# Side-chain swaps in a minibinder against a DUF4926 protein

A tyrosine stands out on one strand of the target, a DUF4926 domain-containing protein from Pseudomonadota, where both ends of a 70-residue minibinder meet it. Every structure here, and every gain, loss or tie, is computed rather than measured.

Target: MDEYSKLEKYIVASDVSSVRDGIGVEVYSGKDMLLEIFRDDTKKVREVTLYKKELDLELVEQAIAIFKKEIPWEFQE

Starting binder: SRRAEFRFRVPEQYTPLAERYAPEILAAVRAGDVYGGMILQMQLRLELRRRMKAAGIDEPVVLELTSFIN

Computed backbone of the complex, before any changes:
Amino acid sequence: MDEYSKLEKYIVASDVSSVRDGIGVEVYSGKDMLLEIFRDDTKKVREVTLYKKELDLELVEQAIAIFKKEIPWEFQE
Amino acid sequence: SRRAEFRFRVPEQYTPLAERYAPEILAAVRAGDVYGGMILQMQLRLELRRRMKAAGIDEPVVLELTSFIN
Repeated sequence: MDEYSKLEKYIVASDVSSVRDGIGVEVYSGKDMLLEIFRDDTKKVREVTLYKKELDLELVEQAIAIFKKEIPWEFQE
Repeated sequence: SRRAEFRFRVPEQYTPLAERYAPEILAAVRAGDVYGGMILQMQLRLELRRRMKAAGIDEPVVLELTSFIN
């Protein structure tokens, strides 16, 4: 938690719909989303979406760490 | 304690359910139990899925637990 020195704000976001069903982590700088890591329970995939061409390596590492620590790994039916 | 916000968008009939969970989610995060807050968010998500499927409701649901770090 305090080890997330590169992060400003992140959101644990859950979606429930016919379009996207799952839970993930959204990382922000101000109002700008930098990346999203989403466990898609419909497609059974864990996807990373980048919103910047370049991101700080340590920031990306910390976003992955949050996802691994706080999002249950197993897909849900 | 950690600064956090919980926001939700749910079909209107499920607002009371989400409102029952929200203070518990925030209390957990405020007490430093961030994983516990996430588990509660997941439980709310699963209950909404169950109720909406049983009722034949296919509307968007969004639950957002924001954590402020720096």

That tyrosine is the target's Tyr10. The binder's second strand pairs with the target backbone from there to Ser14, while its second helix lies across target residues including Asp21, Glu70 and Pro72. Each round alters the current lead, the best binder so far.

## Round 1: Thr66

With tryptophan in place of Thr66, the binder is predicted to hold the target more loosely than the starting design does. The threonine, on the pairing strand, rests against the target's Lys9 and Ile11. The variant cannot be placed reliably; perhaps an indole is too bulky here. Threonine stays.

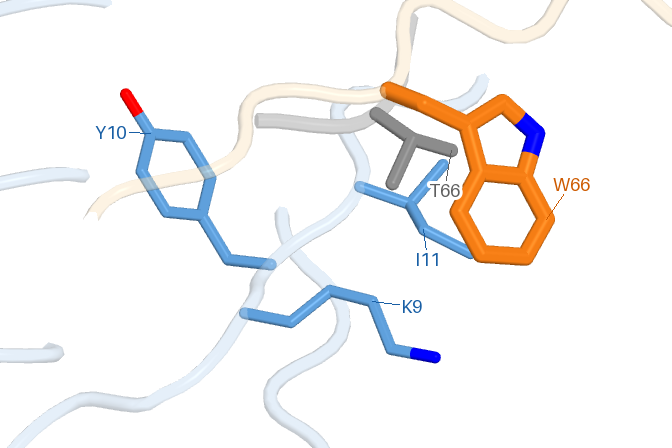
Tryptophan in place of Thr66 near target Lys9, Tyr10 and Ile11, with the old side chain gray, the new one orange and the target's residues blue. Only one of the repeated predictions is pictured each time, with dashes for its possible hydrogen bonds; the text counts only contacts that most of the models share.

## Round 2: Arg2, Leu46 and Asp58

Following swaps to phenylalanine in place of Arg2, proline in place of Leu46 and glycine in place of Asp58, predicted binding is sharply reduced. In the current lead, the two loop residues hydrogen-bond to target Tyr10 and Ser18, and Leu46 touches target Gln76. No dependable complex emerges. Proline within a helix is a natural suspect, but the swaps cannot be separated.

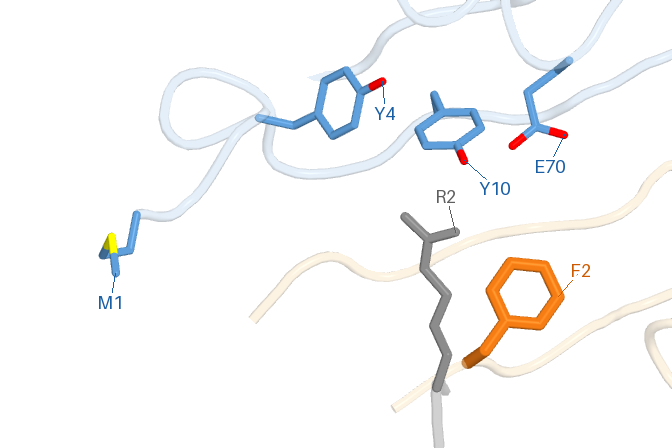
Phenylalanine in place of Arg2, near target Tyr4, Tyr10 and Glu70.

## Round 3: Arg45

If the binder takes proline in place of Arg45, the complex is expected to be far less stable. This helical arginine forms salt bridges with the target's Asp21 and Asp41 and lies over its Ser14, Val16 and Gly22. The variant's position is uncertain, but proline removes the charge and probably distorts the helix too.

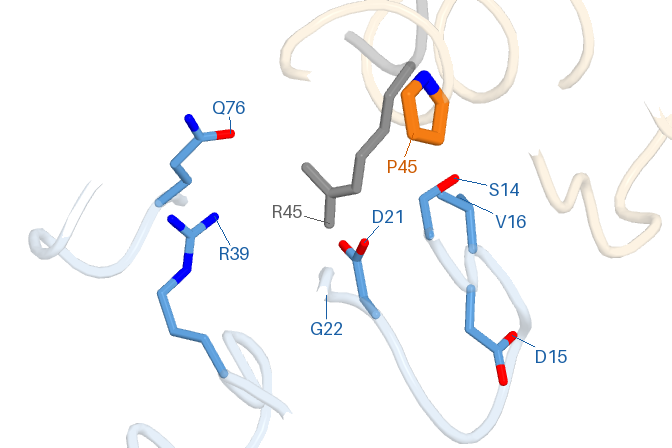
Proline in place of Arg45, near target Ser14, Val16, Asp21 and Gly22.

## Round 4: Met38

The predicted effect on affinity of valine in place of Met38 is strongly beneficial. Methionine leans on target Glu70 and Pro72, whereas valine meets target Val12, and the binder's Tyr35 and Ile39 take over Pro72. A shorter hydrophobic side chain may let the helix seat better. This becomes the current lead.

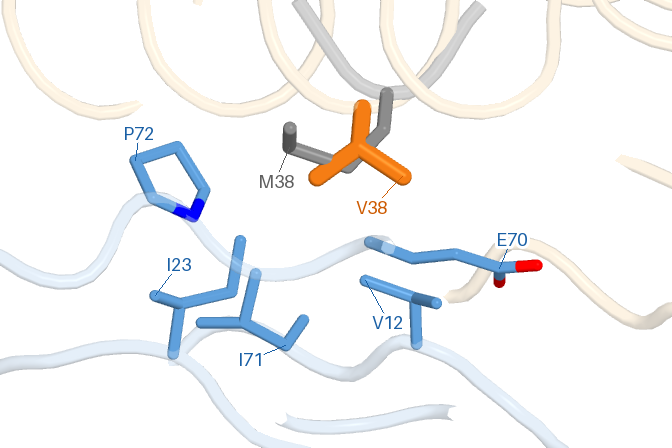
Valine in place of Met38, near target Val12, Glu70 and Pro72.

## Round 5: Val38, Asp58 and Asn70

After receiving leucine in place of Val38, alanine in place of Asp58 and glutamate in place of Asn70, the binder is predicted to grip far more loosely than the current lead. Beforehand, Val38 touches target Val12, Asn70 pairs with the backbone of target Glu8, and Asp58 has no consistent partner. Leucine may be too large, but without a trustworthy model the cause stays open.

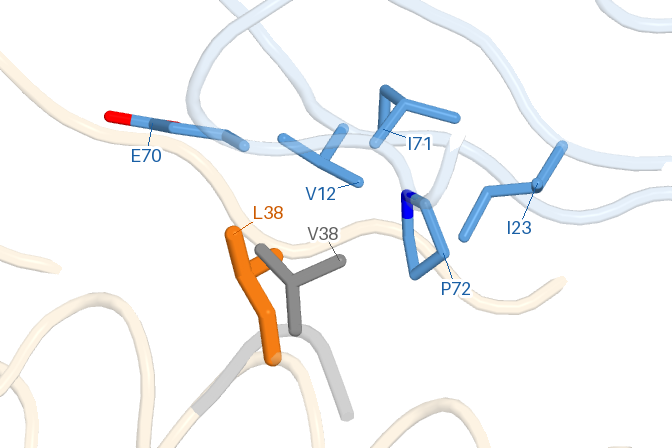
Leucine in place of Val38, near target Val12, Ile23 and Pro72.

## Round 6: Val34, Glu64 and Thr66

With histidine in place of Val34, tyrosine in place of Glu64 and methionine in place of Thr66, computed binding falls steeply. Val34 normally meets target Glu70, while the two strand residues share target Ile11. All three replacements are larger, so crowding is plausible, though there is no reliable geometry to confirm it.

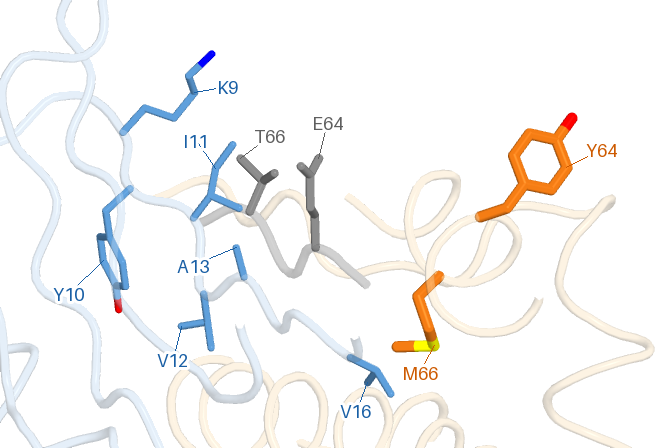
Methionine in place of Thr66 and tyrosine in place of Glu64, overlaid on the earlier design's pose near target Lys9, Ile11 and Ala13.

## Round 7: Glu64

Assuming the binder acquires glutamine in place of Glu64, the complex is predicted to be less stable. The swap removes a negative charge near target Glu26 and keeps the contact with target Ile11, which sounds favorable. Elsewhere, binder Thr66 loses target Lys9 while binder Met42 gains target Ile23. These contacts do not clearly explain the loss.

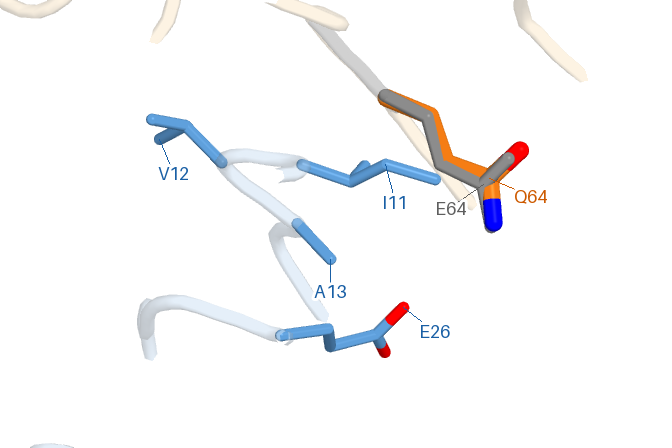
Glutamine in place of Glu64, near target Ile11 and Glu26.

## Round 8: Gln41

For isoleucine in place of Gln41, the computed effect on affinity is strongly detrimental. Glutamine reaches from the helix to hydrogen-bond with the target's Val12 backbone and Ser14. Isoleucine has no polar tip and only grazes those residues and target Ile23, so the missing bonds probably matter. Binder Ile39 also slips off target Pro72.

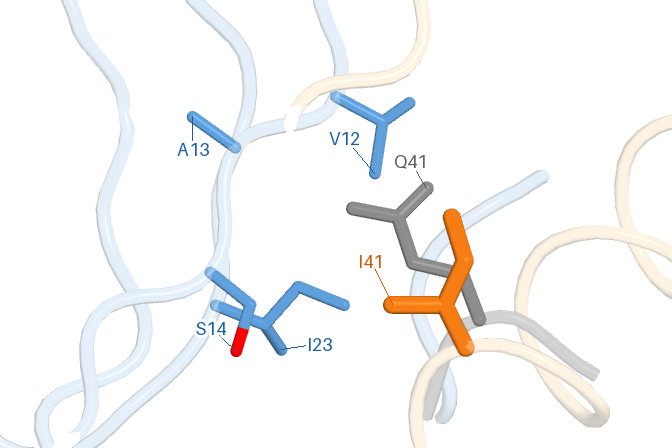
Isoleucine in place of Gln41, near target Val12, Ser14 and Ile23.

## Round 9: Gln41, Val61 and Phe68

With aspartate in place of Gln41, histidine in place of Val61 and glutamine in place of Phe68, the modelled hold is much looser than the current lead's. Aspartate bonds to target Ser14 but not the Val12 backbone, and the other two positions lose their packing against target Val16 and Lys9. The whole binder shifts, bringing its Glu5 to target Val12, so no single swap can be blamed.

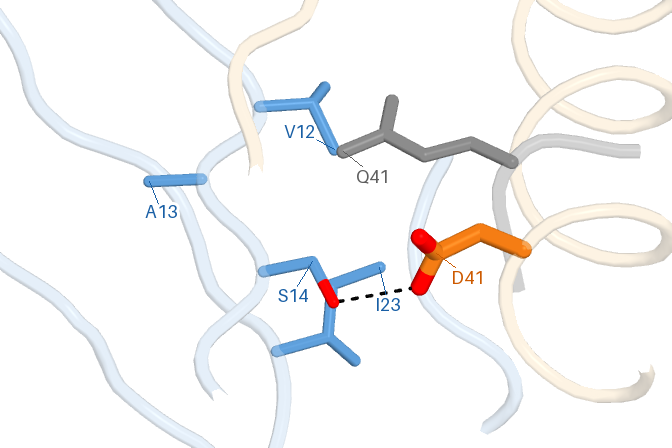
Aspartate in place of Gln41, near target Val12 and Ser14.

## Round 10: Gln41

Following a swap to arginine in place of Gln41, predicted binding is greatly reduced. No convincing arrangement is found. Glutamine's amide can both donate and accept hydrogen bonds at target Val12 and Ser14; the longer, charged arginine only donates, and presumably fits poorly.

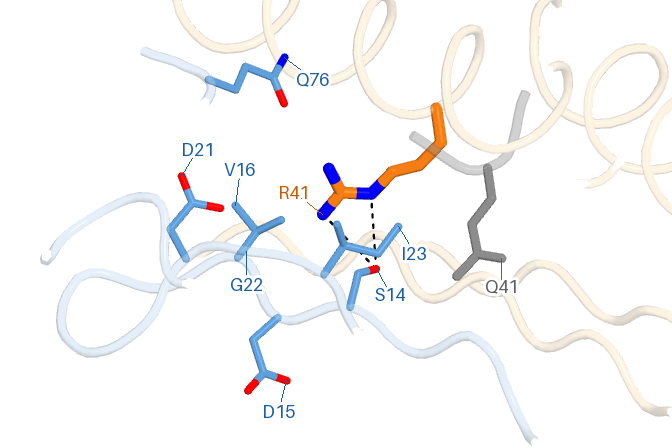
Arginine in place of Gln41, near target Ser14, Asp21 and Ile23.

## Round 11: Gln41

Should the binder carry tyrosine in place of Gln41, the complex is expected to be much less stable. The ring lies against target Val12, Ser14 and Ile23, and tyrosine hydrogen-bonds to Ser14, yet the bond to the Val12 backbone is gone. Binder Val38 and Ile39 also lose target Val12 and Pro72, suggesting that the ring displaces the helix.

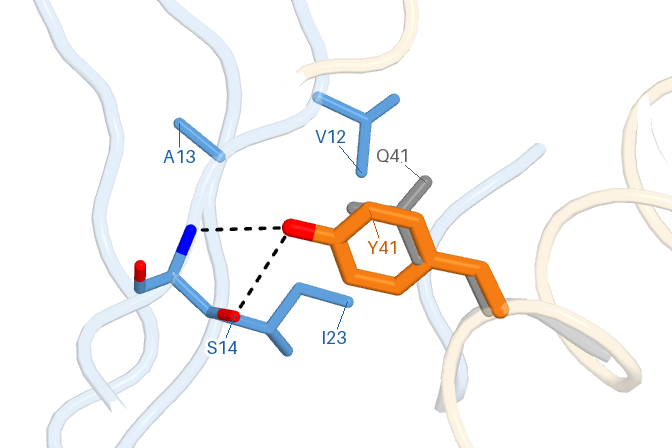
Tyrosine in place of Gln41, near target Val12, Ser14 and Ile23.

## Round 12: Met42

The modelled effect on affinity of glutamate in place of Met42 is highly beneficial. This helix position trades packing against target Pro72 and Gln76 for a salt bridge with target Arg39, and binder Leu46 picks up Gln76. The new charge pair apparently outweighs any repulsion from the target's nearby Asp41. Glu42 joins Val38 in the current lead.

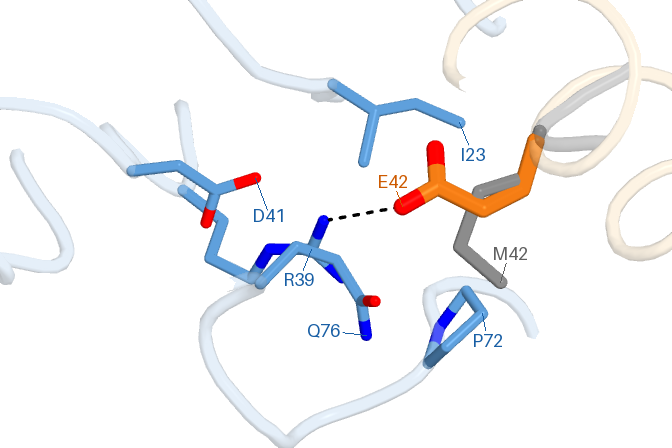
Glutamate in place of Met42, near target Arg39, Asp41, Pro72 and Gln76.

## Round 13: Arg45

After taking proline in place of Arg45, now alongside Glu42, the binder is predicted to hold far more loosely than the current lead. Again it has no well-defined placement. The likely costs are the same: a disturbed helix and lost salt bridges to target Asp21 and Asp41.

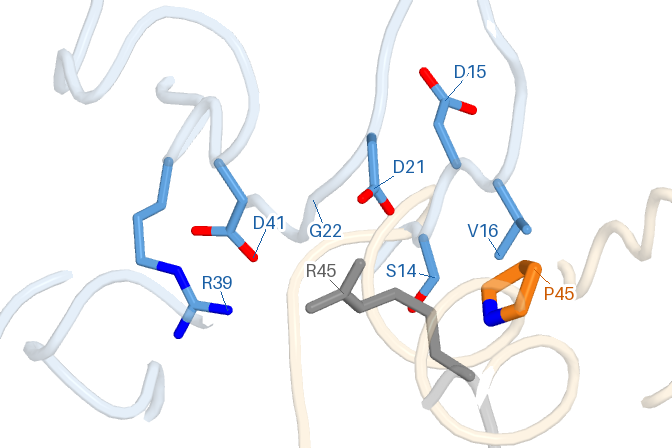
Proline in place of Arg45, overlaid on the earlier design's pose near target Asp21, Arg39 and Asp41.

## Round 14: Ile69

With leucine in place of Ile69, predicted binding is essentially unaltered. Either loop residue nestles against the target's Tyr4, Leu7 and Tyr10 and pairs with its Glu8 backbone, so this hydrophobic patch seems to accept both shapes. The current lead keeps isoleucine.

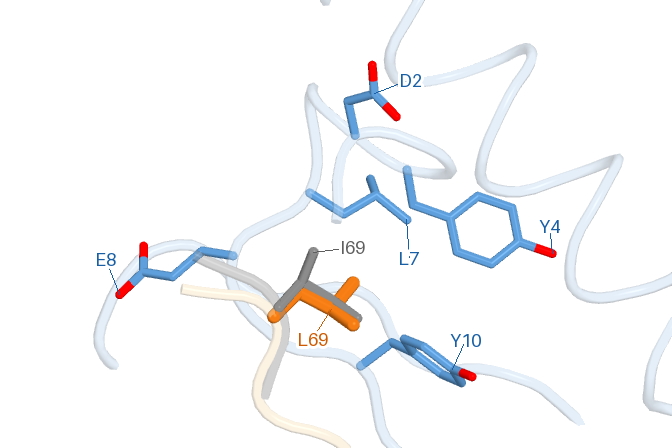
Leucine in place of Ile69, near target Tyr4, Leu7, Glu8 and Tyr10.

## Round 15: Arg49, Ser67 and Ile69

Assuming the binder acquires lysine in place of Arg49, valine in place of Ser67 and leucine in place of Ile69, the complex is predicted to be more stable. On the helix, lysine keeps the salt bridge to target Asp21 and adds a hydrogen bond to the target's Glu77 backbone. Valine, a good strand former, retains serine's contacts with target Tyr10, and leucine now also reaches target Lys9. Since leucine alone is neutral, the gain probably involves the other swaps or the combination. All three enter the current lead.

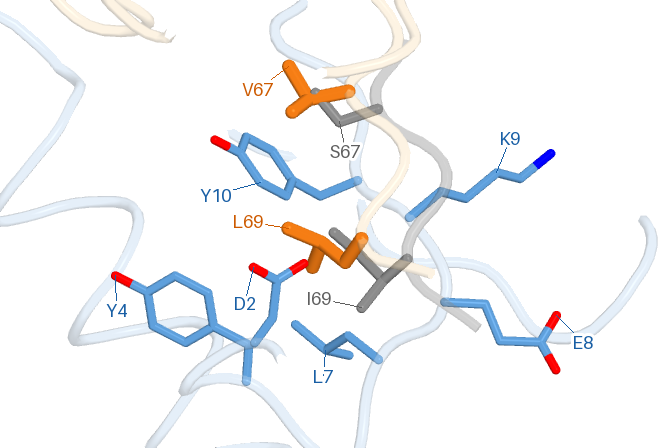
Leucine in place of Ile69 and valine in place of Ser67, near target Tyr4, Leu7, Lys9 and Tyr10.

## Round 16: Glu59, Leu65 and Thr66

For serine in place of Glu59, tyrosine in place of Leu65 and lysine in place of Thr66, the expected effect on affinity is severely detrimental. Loop position 59 remains peripheral, and tyrosine preserves leucine's contacts with target Val12. Lysine puts a positive charge beside target Lys9, which binder Leu69 no longer touches. Repulsion is a reasonable guess, although that swap is not tested alone.

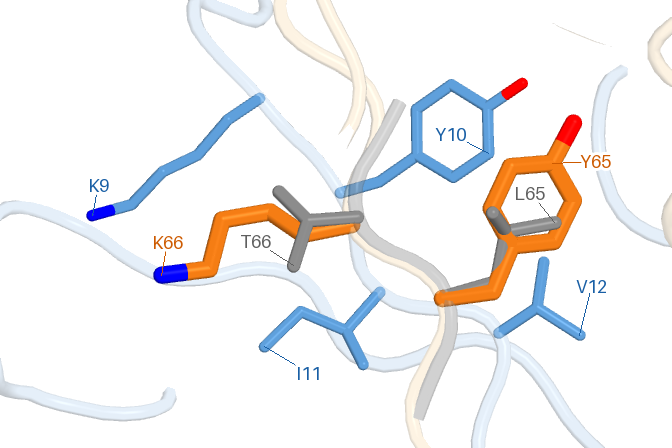
Lysine in place of Thr66 and tyrosine in place of Leu65, near target Lys9, Ile11 and Val12.

## Round 17: Val38

With arginine in place of Val38, the binder's computed hold is far looser than the current lead's. Arginine still touches target Val12 and Glu70 and even forms a salt bridge with the latter. However, binder Tyr35 loses its backbone hydrogen bond to Glu70, and binder Leu65 its packing against Val12. The added bulk seems to cost more than the charge pair returns.

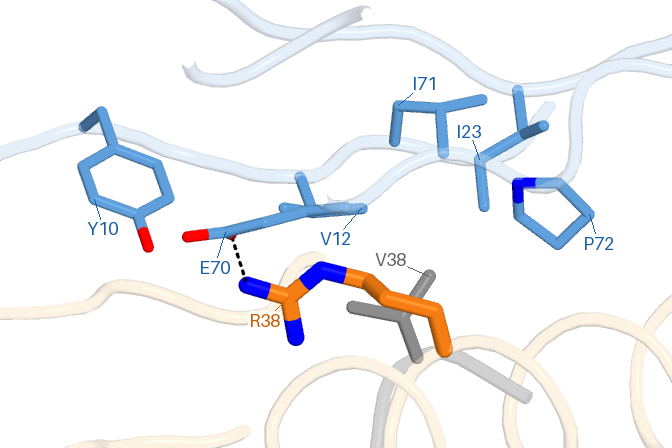
Arginine in place of Val38, near target Val12, Glu70 and Pro72.

## What this target wants

The best design overall comes from round 15. It carries Val38, Glu42, Lys49, Val67 and Leu69, and is predicted to bind far better than the start.

Final binder: SRRAEFRFRVPEQYTPLAERYAPEILAAVRAGDVYGGVILQEQLRLELKRRMKAAGIDEPVVLELTVFLN

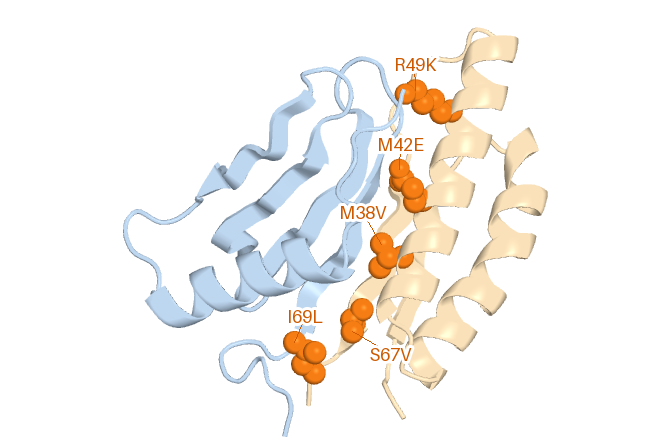
The final complex, with the target pale blue, the binder pale orange and side chains that differ from the start as orange spheres.

The predictions favor a binder whose residues 63, 65, 67 and 69 pair with the target backbone from Ser14 to Glu8, ending with leucine or isoleucine against the target's Tyr4, Leu7 and Tyr10. Along that strand they prefer threonine to tryptophan at 66 and, for unclear reasons, glutamate to glutamine at 64.

On the binder's helix, they favor a compact valine at 38 against target Val12, and glutamine at 41 to bond with the target's Val12 backbone and Ser14. Complementary charges follow: glutamate at 42 for target Arg39, arginine at 45 for target Asp21 and Asp41, and a basic residue at 49 for Asp21. They argue against proline in this helix, long side chains at 38, every replacement tried at 41 and, more tentatively, a positive charge beside target Lys9.